User: The target is a bacterial repeat domain-containing protein, and the binder is a nanobody.

Target sequence: MVLAALLVIVASAACDNGPMEAGERGHDESGEESNASLTKTDVFDQTRGGARLILRWNETEQAFVGTAENVTSGVIRRVRVEVHLSNGTELGPTTPTDLASGESMPVRLDARGQVFDRWSAHAEVG

Starting nanobody: EVQLVESGGGLVQAGGSLRLSCVASGIIKSMDVMAWYRQPPGNERDWVATITRTSTSYADSVKGRFTVSRDNAKNTLYLQMNSLEPEDTATYYCWDLYQDIWGQGTLVTVSS

Folding the sequences together gives this model.
């Protein structure tokens, strides 16, 4: 049984275990597959805290690659990226980096040797 | 099917300039996020520059010397490389993020 998320996990609002993680946002590896909903052909393209993360699996490099862009008019401090794999592995975080207004940085998270079919990504700031 | 083909590489003296092109052919869905990477001989592929619809960004080692641009009417991405240094010697690749395709690469050799 694919155990696909019954509901469209509307991401931020659909935390079925939200109160357990004091200081973490609903992301326990205790079998919540909804956090790793992207396939290897999907592109993650979301903005969080003013940082737009565009990220995808690159089969040639065996890594998640993409870019993080500050889409605000101010400086965003300590932008960093994590990827959660469906096998329970967490990649990252990348080295925290400050981004000036309009600045982009590369993102690369190596997953060589990992066996997974789904993933999710988080951009964190501050 | 989409293909990316880089061209414009060659042998150039330190301090010189080259302009690389990356032409996309076939059914093109998007060129909204494109990047240049380079792979020095015997080394890992390193990021050089990214262009989105709203911004450009560059590795520190090339800022001020390299400029990425594109011509959407020709489905072409460019990398203008000025003040070349021997450390810029590499095979240069373009990458289309949304389509997840790489070109075959074009070799740039910068002699001292």
């Amino acid at each position: 049984m694919v155990l696909a998320a019954l509901l469209v996990i509307v991401a931020s609002a659909a935390c079925d275990n939200g109160p357990m993680e004091a200081g973490e946002r609903g992301h326990d590896e205790s079998g919540e597959e909804s956090n790793a909903s992207l396939t290897k052909t999907d592109v993650f393209d979301q903005t969080r805290g003013g940082a737009r993360l565009i990220l995808r699996w690159n089969e040639t490099e065996q890594a998640f690659v993409g870019t993080a862009e500050n889409v605000t008019s101010g400086v965003i401090r300590r932008v960093r990226v994590e990827v959660h794999l469906s096998n329970g592995t967490e990649l990252g975080p990348t080295t925290p980096t400050d981004l000036a207004s309009g600045e982009s940085m590369p993102v690369r998270l190596d997953a060589r040797g990992q066996v997974f079919d789904r993933w999710s990504a988080h951009a964190e700031v501050g | 099917e989409v293909q990316l083909v880089e061209s414009g590489g060659g042998l150039v003296q330190a301090g010189g300039s080259l302009r690389l092109s990356c032409v996309a052919s076939g059914i093109i869905k998007s060129m909204d996020v494109m990047a240049w990477y380079r792979q020095p001989p015997g080394n890992e592929r390193d990021w050089v520059a990214t262009i989105t619809r709203t911004s450009t960004s560059y590795a520190d080692s090339v800022k001020g010397r390299f400029t990425v641009s594109r011509d959407n009417a020709k489905n072409t991405l460019y990398l203008q490389m000025n003040s070349l240094e021997p450390e810029d010697t590499a095979t240069y690749y373009c990458w289309d993020l949304y389509q997840d395709i790489w070109g075959q690469g074009t070799l740039v050799t910068v002699s001292s």

Where do they meet?

Model: The site lies mostly on the target's strands, where nonpolar Ile54, Val65 and Pro106 mix with charged Asp45, Arg52, Arg56 and Glu69. Numbering is sequential along each chain, with no antibody scheme. All structures and outcomes here come from comparing computed predictions, and none is measured.

User: Should I prioritize T52K when choosing which binders to make?

Model: No, deprioritize it; predicted binding falls. In CDR2, Thr52 only grazes target Glu69. Lysine forms a salt bridge with that glutamate, the pose shifts, and framework Arg45 pairs with target Glu61. These new contacts look favorable, so they do not explain the loss.

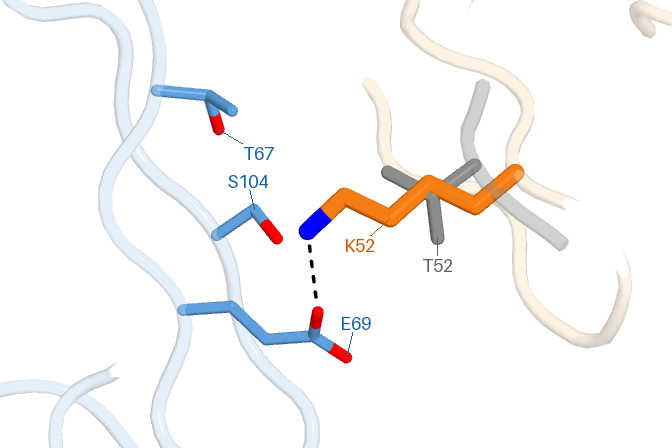
T52K beside target Thr67, Glu69 and Ser104, with the old side chain gray, the new one orange and target residues blue. Throughout, dashed lines are the polar contacts of just the one model drawn; a bond that most other predictions lack is treated as absent in the text.

User: Is the L97Y candidate predicted to bind less well than the parent sequence?

Model: Yes, much weaker binding is predicted. Leu97 in CDR3 rests against target Ile54 and Arg56, and its backbone hydrogen-bonds to that arginine. With tyrosine, the nanobody has no reliable placement. The ring may be too bulky for the space leucine fills.

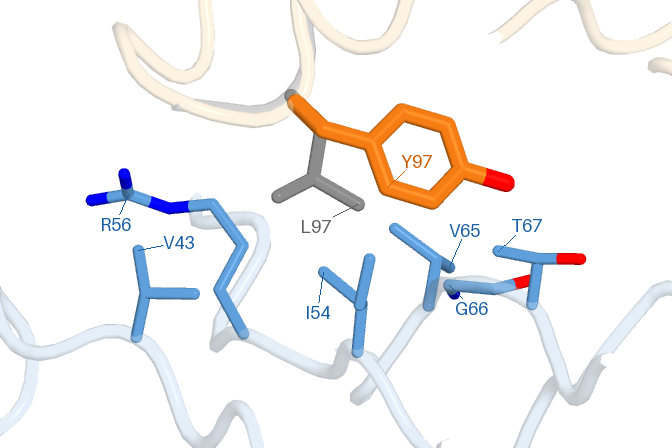
L97Y laid onto the parent's pose, near target Ile54, Arg56 and Val65.

User: Would swapping the parent sequence for the D100Y candidate improve our hit?

Model: No, it is a predicted setback. Asp100 in CDR3 lies against target Arg56 and forms a salt bridge with it. Tyrosine removes the negative charge, a plausible cause, though the resulting pose is too uncertain to describe.

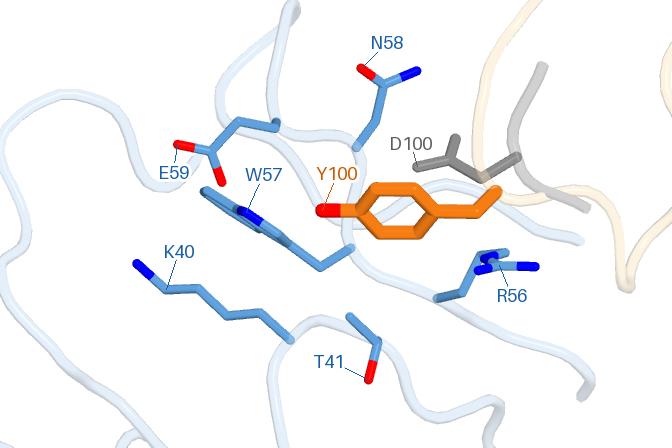
D100Y with target Arg56, Trp57 and Asn58.

User: Weaker or stronger: the binder with S55N?

Model: Weaker, by prediction. Ser55 in CDR2 hydrogen-bonds to target Ser104, whereas asparagine only brushes target Gly102, Glu103 and Ser104. The shorter serine probably fits this spot better. A new salt bridge from binder Asp32 to target Arg52 does not make up the difference.

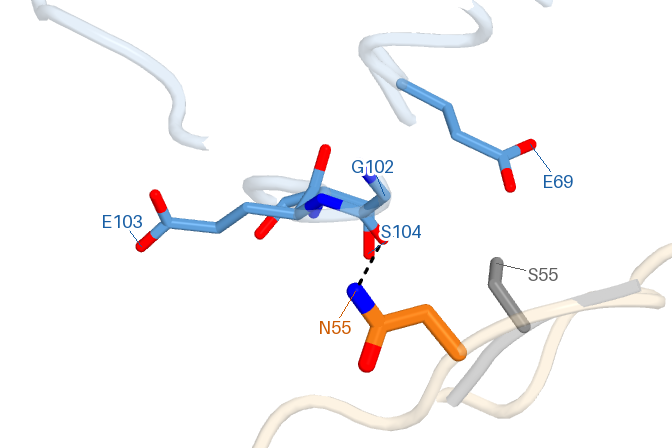
S55N near target Gly102, Glu103 and Ser104.

User: Gain, loss or no change from Y98E?

Model: A large predicted loss. Tyr98 in CDR3 touches target Val43, hydrogen-bonds to target Asp45 and reaches target Arg56 through a backbone hydrogen bond. Glutamate leaves no trustworthy pose. Placing an acid beside Asp45 likely turns an attraction into a repulsion.

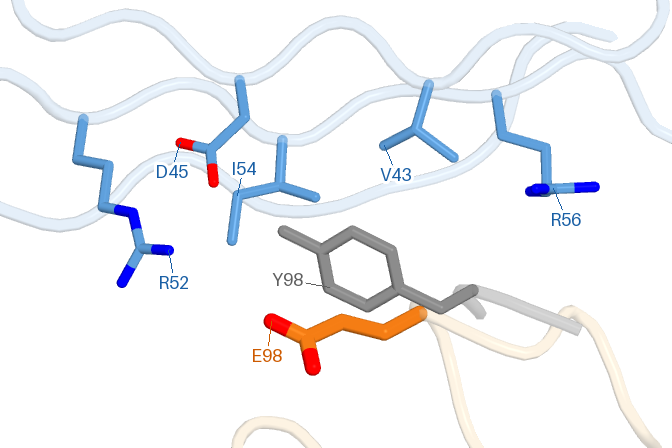
Y98E with target Val43, Asp45 and Arg56.

User: Does L97G deserve priority?

Model: No, expected binding falls sharply. Glycine removes the side chain that binder Leu97 lays against target Ile54 and Arg56, and the complex no longer settles convincingly. Lost nonpolar contact and a floppier CDR3 could both contribute.

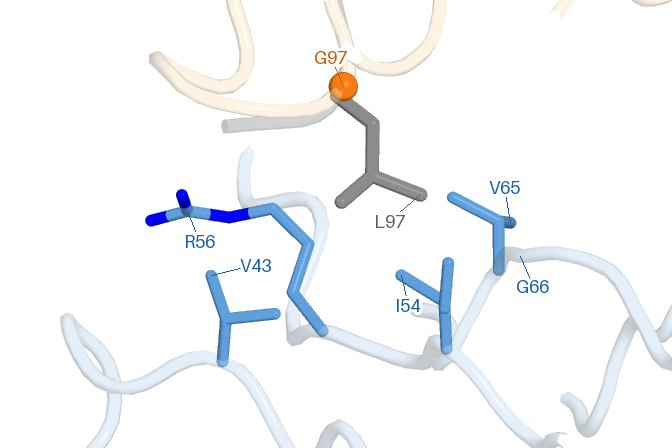
L97G laid onto the parent's pose, beside target Ile54, Arg56 and Val65.

User: Is weaker binding expected from L97R?

Model: Yes, far weaker binding is expected. No dependable pose emerges, so the reason is an inference: where binder Leu97 offers a compact hydrocarbon to target Ile54 and Arg56, arginine would put a long, positive side chain beside another positive charge.

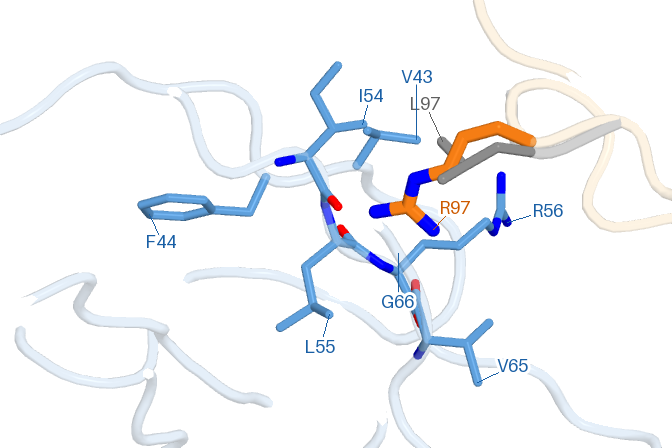
L97R laid onto the parent's pose, among target Ile54, Arg56 and Val65.

User: Would moving to T52V improve our hit?

Model: No, it is predicted to be a lateral change, so the parent sequence stays. Valine trades binder Thr52's faint contact with target Glu69 for packing against target Thr67. Binder Arg53 also comes near the like-charged target Arg52, which may offset any benefit.

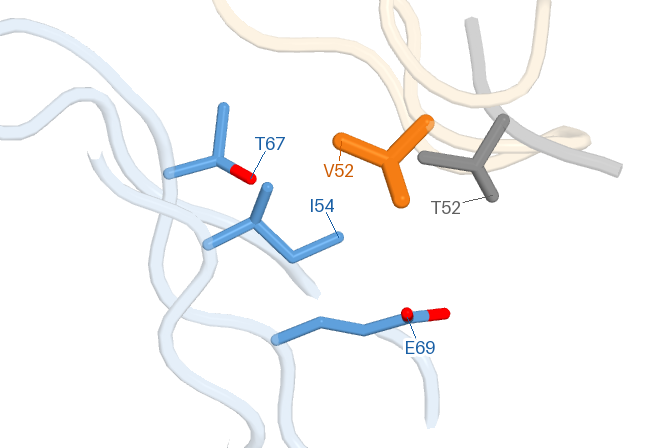
T52V with target Ile54, Thr67 and Glu69.

User: Weaker or stronger: the binder with T52Y?

Model: Much stronger in the prediction, and this candidate becomes the parent sequence. Where threonine hardly reaches the target, tyrosine lies across target Ile54, Thr67, Glu69 and Ser104 and hydrogen-bonds to target Arg52 and Glu69. The pose shifts: binder Val33 meets target Ile54, binder Tyr37 hydrogen-bonds to target Glu61, and binder Arg53 nears the positive target Arg52. A broad ring with a polar tip seems to suit this mixed surface in a way that lysine and valine do not.

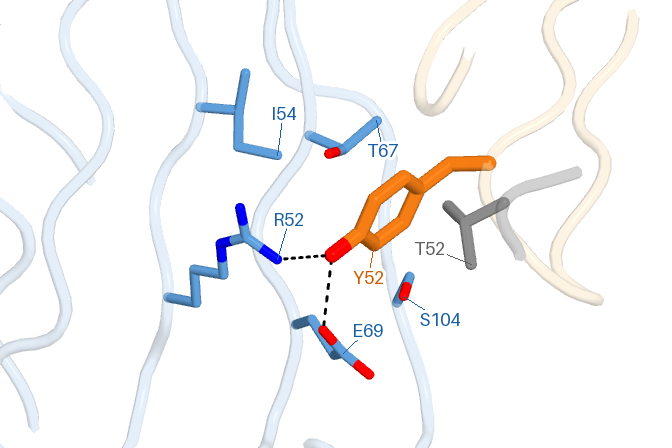
T52Y among target Arg52, Ile54, Thr67, Glu69 and Ser104.

User: Gain, loss or no change from Y98R?

Model: A predicted gain, and the substitution is carried forward. Arginine replaces binder Tyr98's hydrogen bond to target Asp45 with a salt bridge and keeps the backbone bond to target Arg56. The ring's contacts with target Val43 and Ile54 go, binder Leu97 also leaves Ile54, and the new charge sits near target Arg52. Pairing with Asp45 apparently outweighs these costs, which fits the loss with glutamate here.

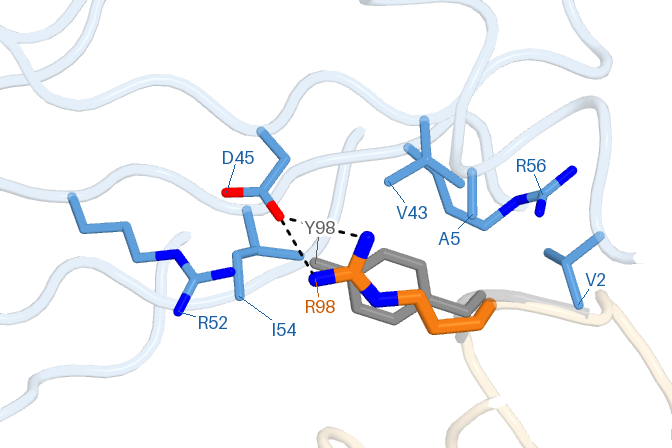
Y98R near target Asp45, Arg52 and Arg56.

User: Should I put R53W high on my list to make?

Model: No, modelled binding drops steeply. In the current parent sequence, Arg53 of CDR2 forms a salt bridge with target Glu69 despite lying near target Arg52. Tryptophan keeps no consistent contact with the target. The bridge therefore seems to be worth more than relief from the neighboring positive charge.

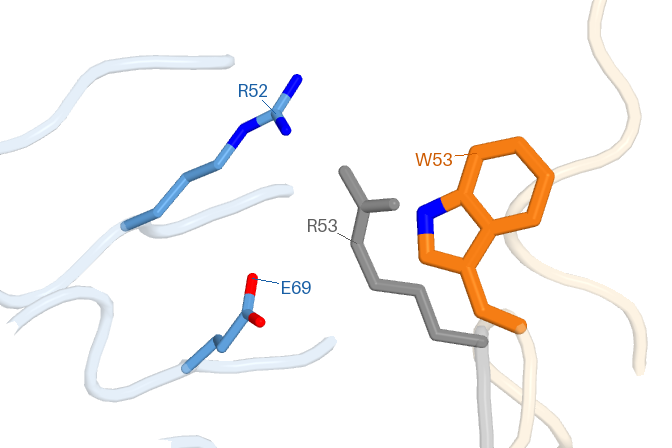
R53W with target Arg52 and Glu69.

User: Is the S55E candidate expected to bind less well than the parent sequence?

Model: Yes, weaker binding is expected. Serine and glutamate both touch target Ser104, while binder Leu97 loses contact with target Val43. These contacts explain little, though an added acid near target Glu103 might be unfavorable.

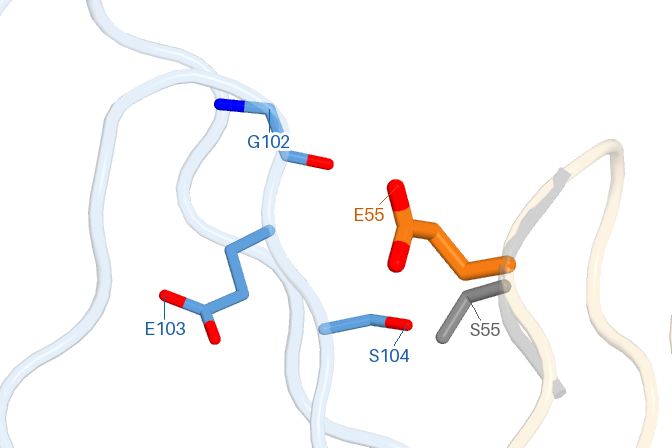
S55E beside target Gly102, Glu103 and Ser104.

User: Would swapping the parent sequence for the S57W candidate improve our hit?

Model: Yes, it is a predicted improvement and becomes the new parent sequence. Ser57 in CDR2 touches only target Pro106, while tryptophan covers target Thr67, Ser104, Met105 and Pro106. Its wide rings probably help by burying more of the strand surface. Elsewhere, binder Arg53 settles against target Glu69, and binder Leu97 exchanges target Val43 for Val65.

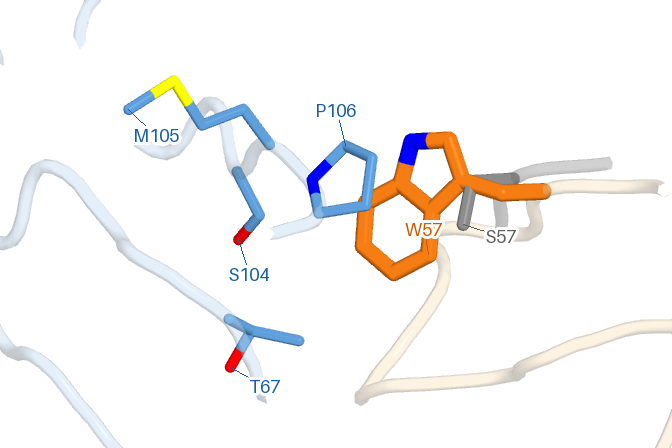
S57W with target Thr67, Ser104, Met105 and Pro106.

User: Weaker or stronger: the binder with D100P?

Model: Weaker, as computed. Proline still touches target Arg56 but cannot form the aspartate's salt bridge. Binder Arg98 also loses its backbone bond to Arg56, and binder Leu97 moves from target Val65 to Val43 and Ile54. Proline may distort the loop, but the loss with tyrosine as well suggests that the charge matters.

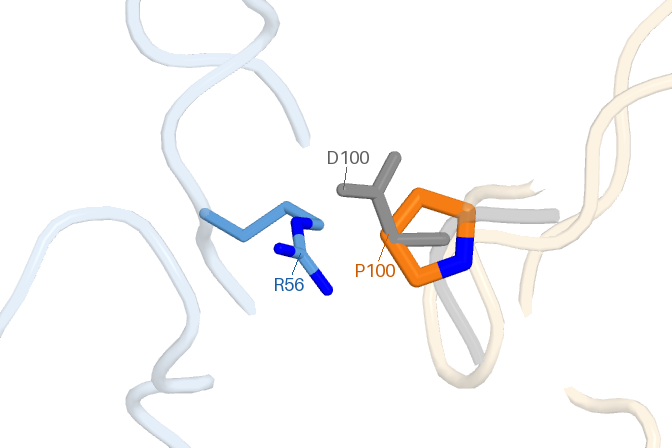
D100P beside target Arg56.

User: Gain, loss or no change from L97Q?

Model: A large loss in predicted binding. Glutamine keeps binder Leu97's packing and backbone bond with target Arg56, but replaces the nonpolar contact with target Val65 by a hydrogen bond to that residue's backbone, and the pose shifts. Together with tyrosine, glycine and arginine, this suggests that the position needs both leucine's size and its nonpolar character.

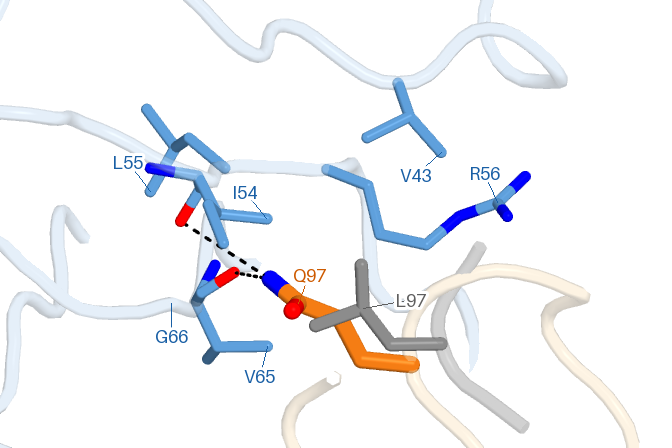
L97Q near target Ile54, Arg56 and Val65.

User: Should I prioritize W57T?

Model: No, predicted binding falls. Threonine retains only target Pro106, giving up binder Trp57's reach across target Thr67, Ser104 and Met105. Binder Tyr52 gains a hydrogen bond to target Arg52 and binder Leu97 touches target Val43, but binder Val33, Tyr37 and Arg53 each lose a contact. Like serine, threonine appears too small to cover this patch.

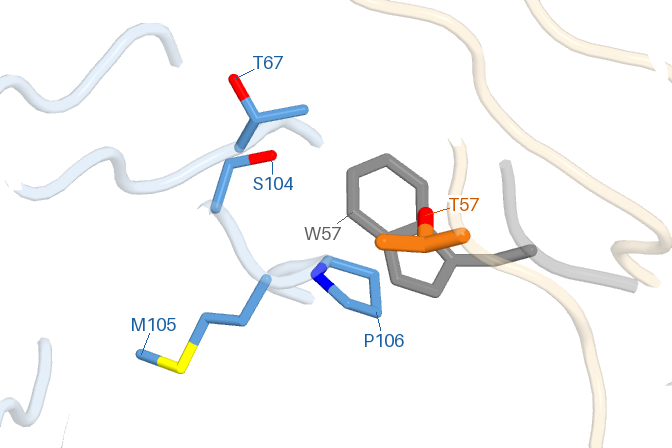
W57T with target Thr67, Ser104, Met105 and Pro106.

User: Which candidate is best overall?

Model: The one carrying T52Y+S57W+Y98R. It is predicted to bind far better than the starting nanobody, and its interface is modelled with confidence.

Final sequence: EVQLVESGGGLVQAGGSLRLSCVASGIIKSMDVMAWYRQPPGNERDWVATIYRTSTWYADSVKGRFTVSRDNAKNTLYLQMNSLEPEDTATYYCWDLRQDIWGQGTLVTVSS

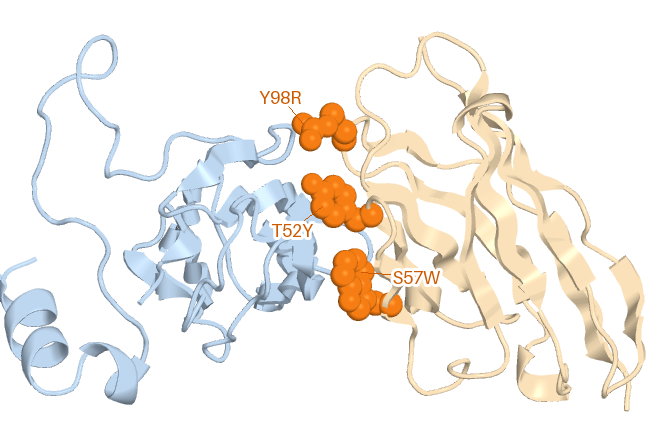
The whole final complex, with the target pale blue, the binder pale orange and the side chains of T52Y+S57W+Y98R as orange spheres.

User: What does this target want from a binder?

Model: In CDR2, the predictions favor aromatic side chains where they can lie across the strands: Tyr52 over target Ile54, Thr67, Glu69 and Ser104, and Trp57 over target Thr67 and Ser104 through Pro106. In CDR3, they favor a medium-sized nonpolar residue, Leu97, against target Arg56 and Val65. Binder Trp95 shares that patch, and framework Tyr37, Arg45 and Trp102 meet the target around Thr60 and Glu61, though no substitution tests them.

They also favor matched charges: binder Arg53 with target Glu69, binder Arg98 with target Asp45, and binder Asp100 with target Arg56, which also receives backbone hydrogen bonds from binder positions 97 and 98.

On the binder, the predictions argue against replacing Leu97, putting an acid at 98, removing the charge at 53 or 100, shrinking Trp57, or exchanging Ser55 for a longer polar residue. Neither a salt bridge nor a large ring is enough by itself, as lysine at 52 and tryptophan at 53 suggest; each side chain needs to fit the patch it faces.